Biochemist: What are we trying to bind, and with what?

Structural biologist: The target is a YbjN domain-containing protein from Actinomycetes, possibly just one domain of it. The binder is a nanobody, a single antibody domain that reaches its target mainly through three loops, CDR1 to CDR3. Structures and outcomes alike come from a computer model, not from measurements.

Biochemist: Here are the two chains, each numbered sequentially from its first residue.
Target: MATWADLKSYARSNYKISDEQQDLIKLVFETGNLRSQAVLLCHVTLADADEDWVQIESPFGELNSVNLVQALREVGNTLCGGVSVVGDMVTFRHAVPLLNLNINEFERPLALVTSTADRLEHLLTGADRY
Starting nanobody: QVQLQESGGGLVQTGGSLRLSCKASGRTISDYAMAWSRQAPGKQREFVASINSDGLIRYYSGSVKGRFTVSRDNAKETVYLQMNDLKPEDSAVYYCAAARGGGGPPVLEYYDYWGRGTQVTVSS

Biochemist: What does the site look like?

Structural biologist: It is mostly strands. Target residues L24, L40, V44, L46, V86 and M89 offer greasy surface, while D52, Q55 and E57 add polar and acidic spots. In the starting model, the nanobody's CDR2 lies near target A47 and V44, and its CDR3 covers C42, L24, L40 and V86. Just after CDR2, binder K65 forms a salt bridge with target D52.

Biochemist: The first candidate makes two CDR3 edits, Y110S and D112Y. Does the pair bring about stronger binding than the starting design?

Structural biologist: No, binding is predicted to weaken greatly, so the starting design remains the current lead. There, Y110 packs against target L40 and V86, while D112 only grazes G87 and D88. With both edits, the model can't place either new side chain with confidence. Serine is too small to replace tyrosine's greasy surface, which may explain much of the loss, but the pair doesn't separate the two effects.

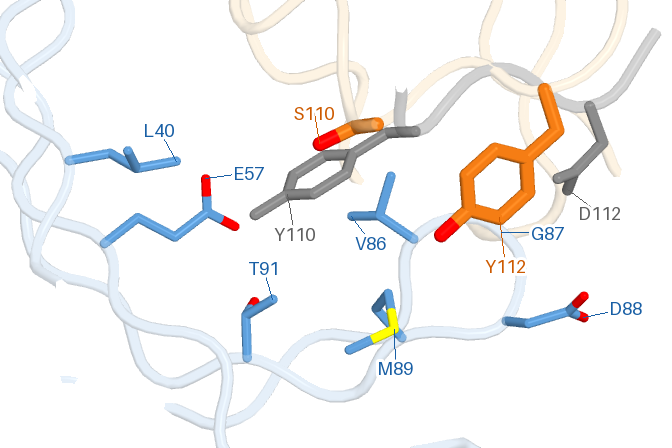
Y110S and D112Y on the nanobody, with the old side chains in gray, the new ones in orange and target residues L40, E57, V86, G87, D88, M89 and T91 in blue. In every panel, a dashed line is a polar contact in that particular model; the text counts only contacts that most of the models share.

Biochemist: Next is a single CDR2 edit, Y59S. Does it weaken or strengthen binding to the target?

Structural biologist: It strengthens it, by the model's prediction, and Y59S becomes the current lead. The tyrosine packs on target V44 and hydrogen-bonds to Q55. The serine gives up both and instead hydrogen-bonds to the backbone of H43. My inference is that a small polar side chain suits this spot better than a bulky ring, even though it covers less surface.

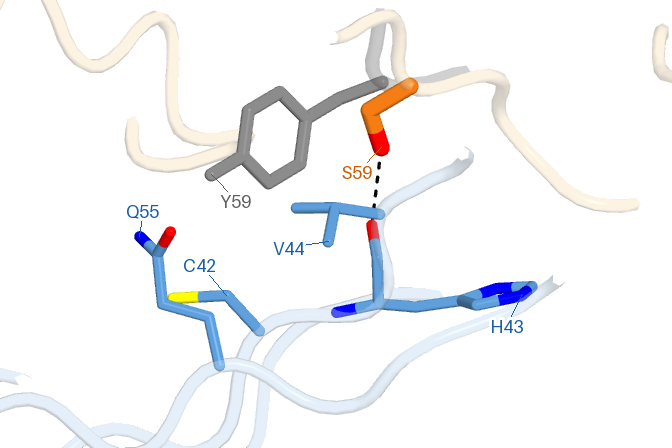
Y59S in CDR2, with target residues C42, H43, V44 and Q55.

Biochemist: On that lead, take Y110K. Does swapping the tyrosine for lysine improve binding?

Structural biologist: No, it is predicted to make binding much worse, and the lead stays put. In the current lead, Y110 hydrogen-bonds to target E57 and packs on V86 and M89. The lysine has no confident position. It carries a charge that could in principle attract E57, but it lacks the aromatic ring, and that is probably a poor trade beside V86 and M89.

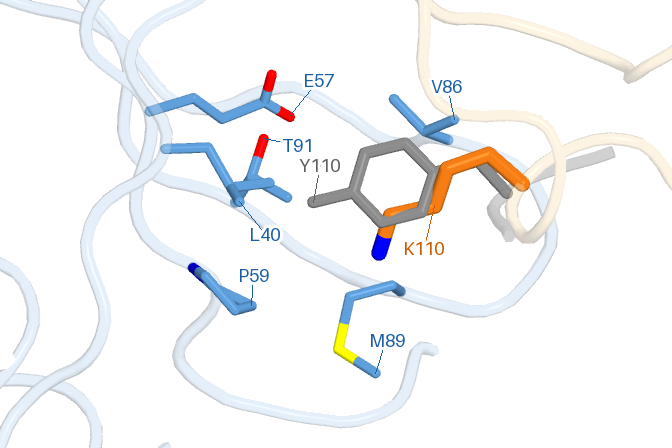
Y110K in CDR3, with target residues L40, E57, P59, V86, M89 and T91.

Biochemist: The next candidate combines L56R in CDR2 with A99V in CDR3. Is stronger binding expected than from the current lead?

Structural biologist: Yes, stronger binding is predicted, and both edits are carried forward. Residue 56 holds the same backbone-to-backbone hydrogen bond with target A47 before and after, so the contacts show no new role for the arginine side chain. At 99, alanine merely brushes V86 and G87, whereas valine packs on V86. That extra greasy contact is a plausible source of the gain, though the edits were not tested apart.

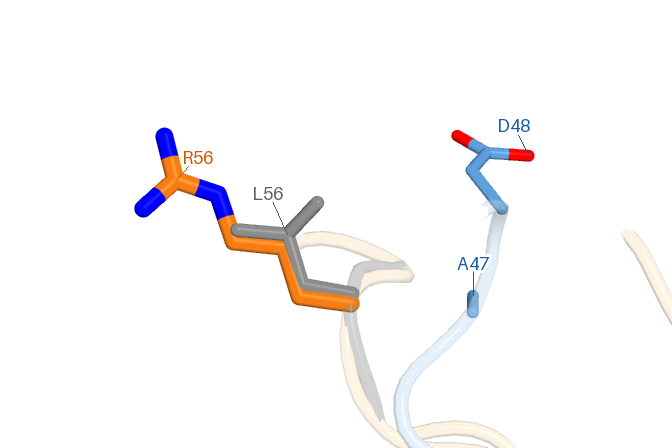
L56R in CDR2, with target residues A47 and D48.

Biochemist: Now V99S and R100D together, both in CDR3. Do they weaken or strengthen binding?

Structural biologist: They weaken it severely, according to the prediction, so neither is kept. Serine at 99 drops back to a light touch on target V86 and G87. Residue 100 keeps its backbone-to-backbone hydrogen bond with G87 even as aspartate. Elsewhere, binder Y110 loses its packing on M89. Losing greasy contact at V86 likely hurts, but the reversed charge at 100 may matter too, and this pair can't apportion the blame.

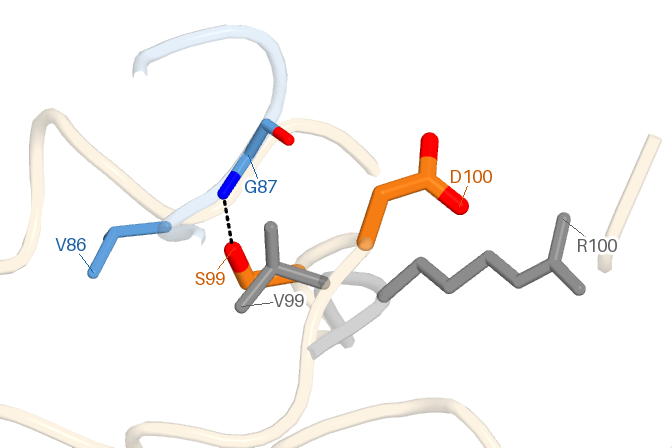
V99S and R100D in CDR3, with target residues V86 and G87.

Biochemist: Then P106I, a single CDR3 edit. Does it improve binding to the target?

Structural biologist: No, it's predicted to be roughly neutral, and the proline stays in the lead. Both proline and isoleucine pack on target D23 and C42, which fits one greasy side chain standing in for another. The model also drops two CDR2 hydrogen bonds, from R56 to A47 and from S59 to the backbone of H43. Why those losses carry no visible penalty isn't clear from the contacts.

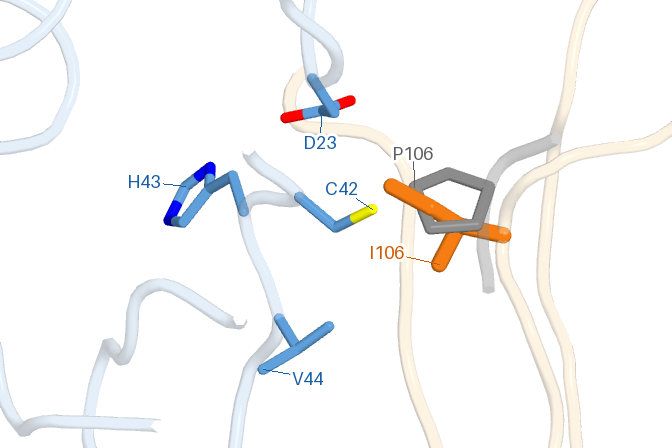
P106I in CDR3, with target residues D23, C42, H43 and V44.

Biochemist: The next candidate pairs R56Y with Y110L. Does that give stronger binding than the current lead?

Structural biologist: No, binding is predicted to weaken, and the lead is unchanged. Y56 gains packing on target L46 and D48 and keeps the backbone hydrogen bond with A47. L110 still packs on V86 and M89, but loses L40. The added CDR2 contact evidently doesn't rescue the pair. The smaller footprint at 110 may be the cost, but the two edits arrive together, so that remains tentative.

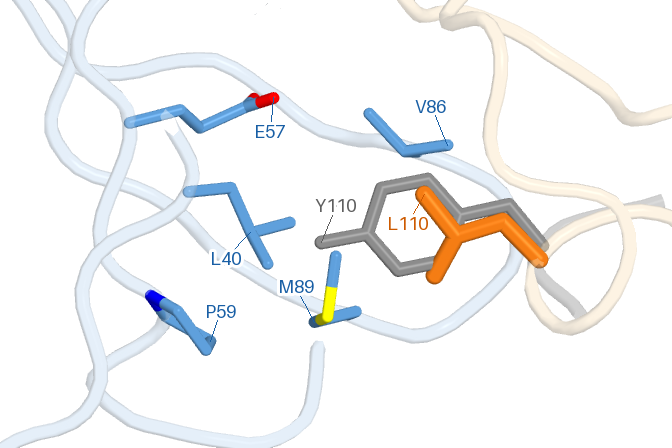
Y110L in CDR3, with target residues L40, E57, P59, V86 and M89.

Biochemist: What about R100K with P105A, both in CDR3? Do they weaken or strengthen binding?

Structural biologist: They are predicted to strengthen it, and both join the lead. Lysine keeps the positive charge at 100 and the backbone-to-backbone hydrogen bond with target G87. At 105, proline grazes C42 and Q55, while alanine grazes those two and V44. These changes are too small to explain the gain, and nothing shows which edit matters more.

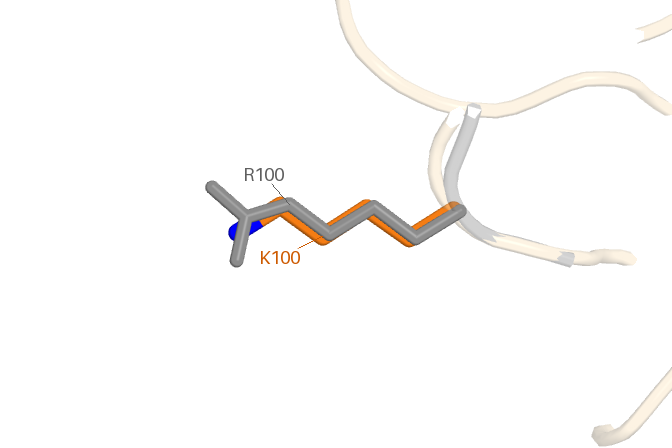
R100K in CDR3, where no target residue is close enough to be drawn.

Biochemist: On this updated lead, A105H comes with Y110K. Does that combination improve binding?

Structural biologist: No, the model expects it to be much worse, and the lead holds. H105 picks up a hydrogen bond to target E57, and binder K65 gains one to T45. But K110 only skims M89, where Y110 had packed on E57, V86 and M89 and hydrogen-bonded to E57. Hydrogen bonds from S61 and S63 to Q22, and from G102 to V85, vanish as well. A likely reading is that new polar contacts don't make up for the missing aromatic ring, though A105H could contribute to the loss.

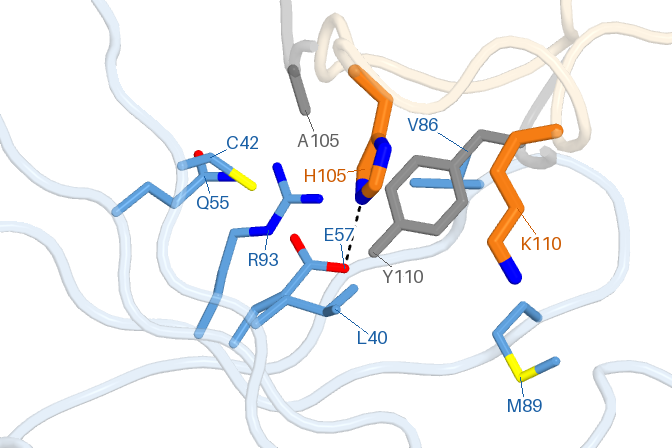
A105H and Y110K in CDR3, with target residues L40, C42, Q55, E57, V86, M89 and R93.

Biochemist: Let's isolate one position: Y110L alone. Is it predicted to bind more strongly than the current lead?

Structural biologist: No, weaker binding is predicted, and tyrosine stays. Leucine still packs on target V86 and M89, but it can't hydrogen-bond to E57 through its side chain, and its packing there is gone too. So grease alone seems insufficient at 110; the tyrosine's polar end probably earns its place. Two smaller shifts accompany the edit: S63 loses its backbone hydrogen bond to Q22, and binder E109 comes near D19, a like charge.

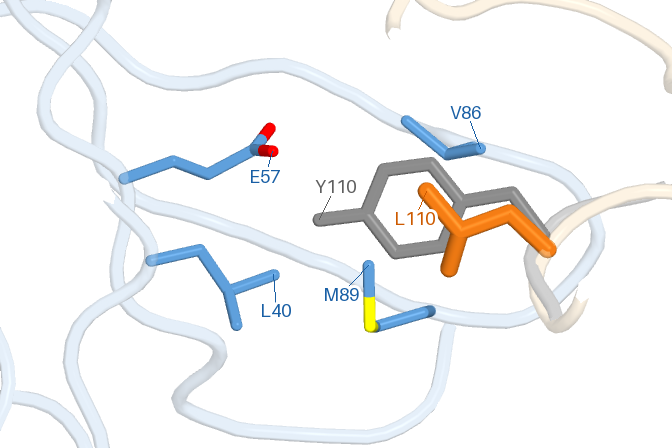
Y110L in CDR3, with target residues L40, E57, V86 and M89.

Biochemist: Histidine is aromatic and polar. With G102H and Y110H together, does binding weaken or strengthen?

Structural biologist: It weakens in the model's prediction, so both edits are dropped. H110 packs on target V86 and M89 but lacks the contacts with E57. H102 loses the backbone-to-backbone hydrogen bond that G102 makes with V85, and binder V107 no longer packs on L40. Histidine's smaller ring may not reach as far as tyrosine's, but the change at 102 could be equally responsible.

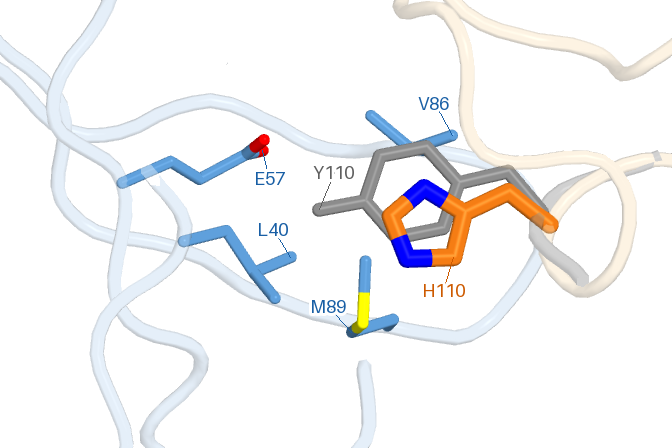
Y110H in CDR3, with target residues L40, E57, V86 and M89.

Biochemist: Next, D112A by itself. Does it improve binding to the target?

Structural biologist: No, it's about neutral by prediction, and the lead keeps its aspartate. D112 only grazes target G87, and A112 makes no steady contact. With so little contact to lose, a small effect makes sense.

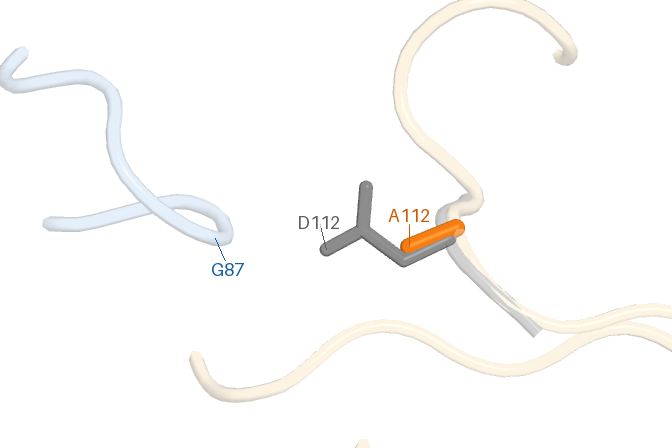
D112A in CDR3, with target residue G87.

Biochemist: Then G102R with Y110G. Does this bring stronger binding than the current lead?

Structural biologist: No, binding is predicted to fall sharply, and the lead stands. R102 forms a salt bridge with target E57 and packs on V86, but its backbone hydrogen bond with V85 is lost. G110 has no side chain to offer and no steady contact. S63's bond to Q22 and V107's packing on L40 also go. The arginine apparently can't stand in for the absent tyrosine, even while engaging some of the same target residues.

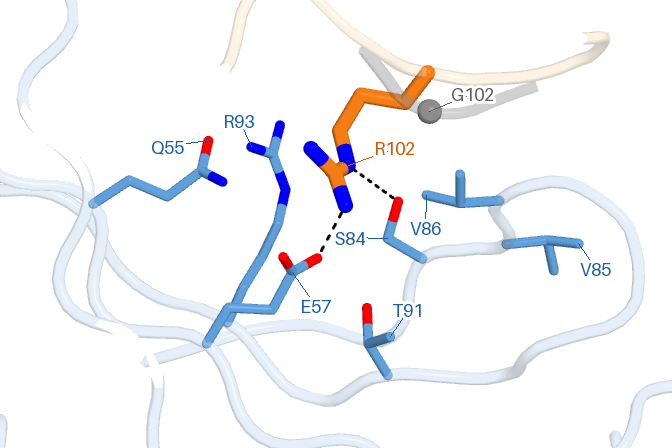
G102R in CDR3, with target residues Q55, E57, S84, V85, V86, T91 and R93.

Biochemist: And G102N with V107L? Weaker or stronger?

Structural biologist: Weaker, the model predicts, so neither is adopted. N102 preserves the backbone-to-backbone hydrogen bond with target V85. L107 still packs on L24 but not on L40, while P106 gains packing on L24. The lost L40 contact may contribute, but an effect of the asparagine can't be excluded.

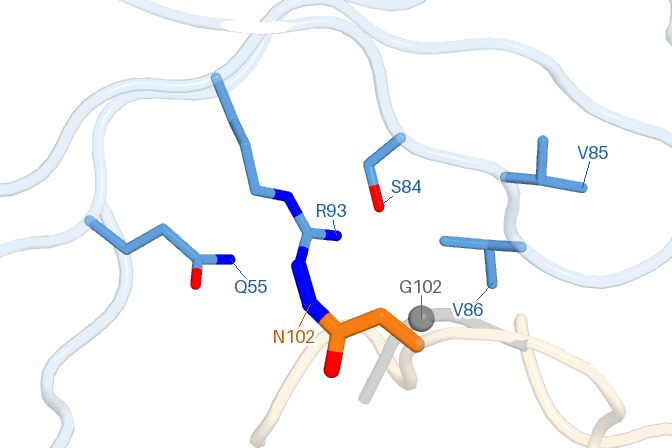
G102N in CDR3, with target residues Q55, S84, V85, V86 and R93.

Biochemist: Back in CDR2, consider I57V with S59R. Does the pair improve binding?

Structural biologist: No, it is predicted to make binding far worse, and the current lead survives. V57 merely grazes target L46, where I57 packs on V44. R59 packs on V44 but sits near R93, a like charge, and S59's hydrogen bond to the backbone of H43 is gone. R58 trades its contacts with T45 and A47 for a salt bridge with D48. Crowding and charge repulsion at 59 are likely contributors, though the trimmed I57 may add to the damage.

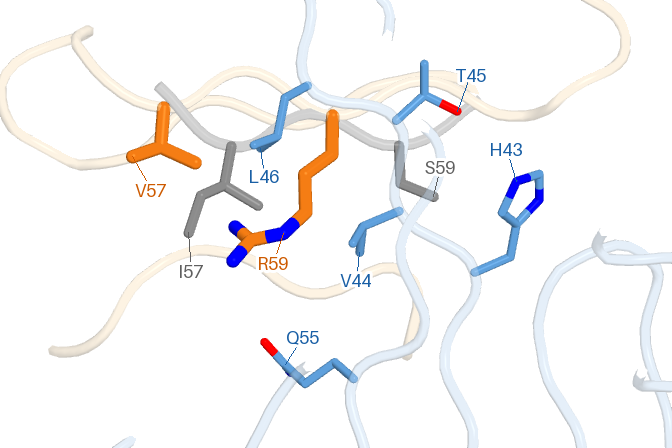
I57V and S59R in CDR2, with target residues H43, V44, T45, L46 and Q55.

Biochemist: So which design finishes on top?

Structural biologist: The lead carrying L56R, Y59S, A99V, R100K and P105A. It is predicted to bind far better than the starting nanobody, and its modelled interface is confident.
Final nanobody: QVQLQESGGGLVQTGGSLRLSCKASGRTISDYAMAWSRQAPGKQREFVASINSDGRIRSYSGSVKGRFTVSRDNAKETVYLQMNDLKPEDSAVYYCAAVKGGGGAPVLEYYDYWGRGTQVTVSS

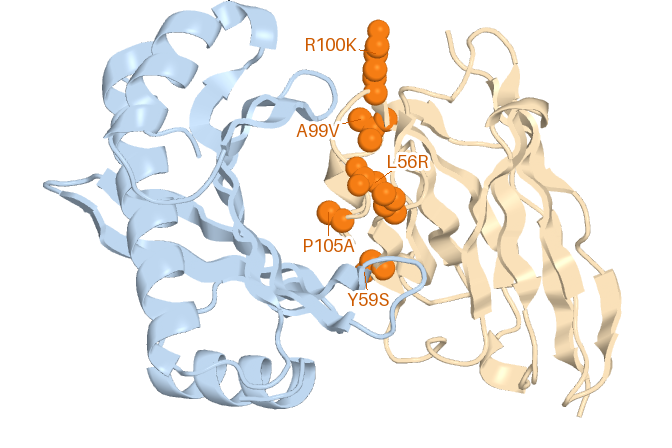
The whole final complex, with the target in pale blue, the nanobody in pale orange and the side chains that differ from the start as orange spheres.

Biochemist: What does this target want from a binder?

Structural biologist: The predictions favor a tyrosine at 110 above all. It combines packing on target V86 and M89 with a hydrogen bond to E57. Leucine and lysine each fail there on their own, and serine, histidine and glycine fail in pairs.

Around it, they favor greasy side chains: valine at 99 against V86, and valine at 107 against L24 and L40, both judged only from paired edits. Position 106 accepts proline or isoleucine. Glycine at 102 looks worth keeping, since every candidate that replaces it does worse, though always alongside another edit.

In CDR2, they favor a small polar serine at 59, near the backbone of H43. Tyrosine is worse there, and arginine fares badly together with I57V, so keep I57 on V44 as well. A positive residue at 100 seems safer than a negative one, again from paired evidence. D112 matters little when changed to alanine.

Biochemist: And what should a designer avoid?

Structural biologist: Giving up the tyrosine at 110 for a new charge or hydrogen bond nearby, and placing bulk or positive charge at 59, close to R93. Whether any of these designs really binds is still unknown.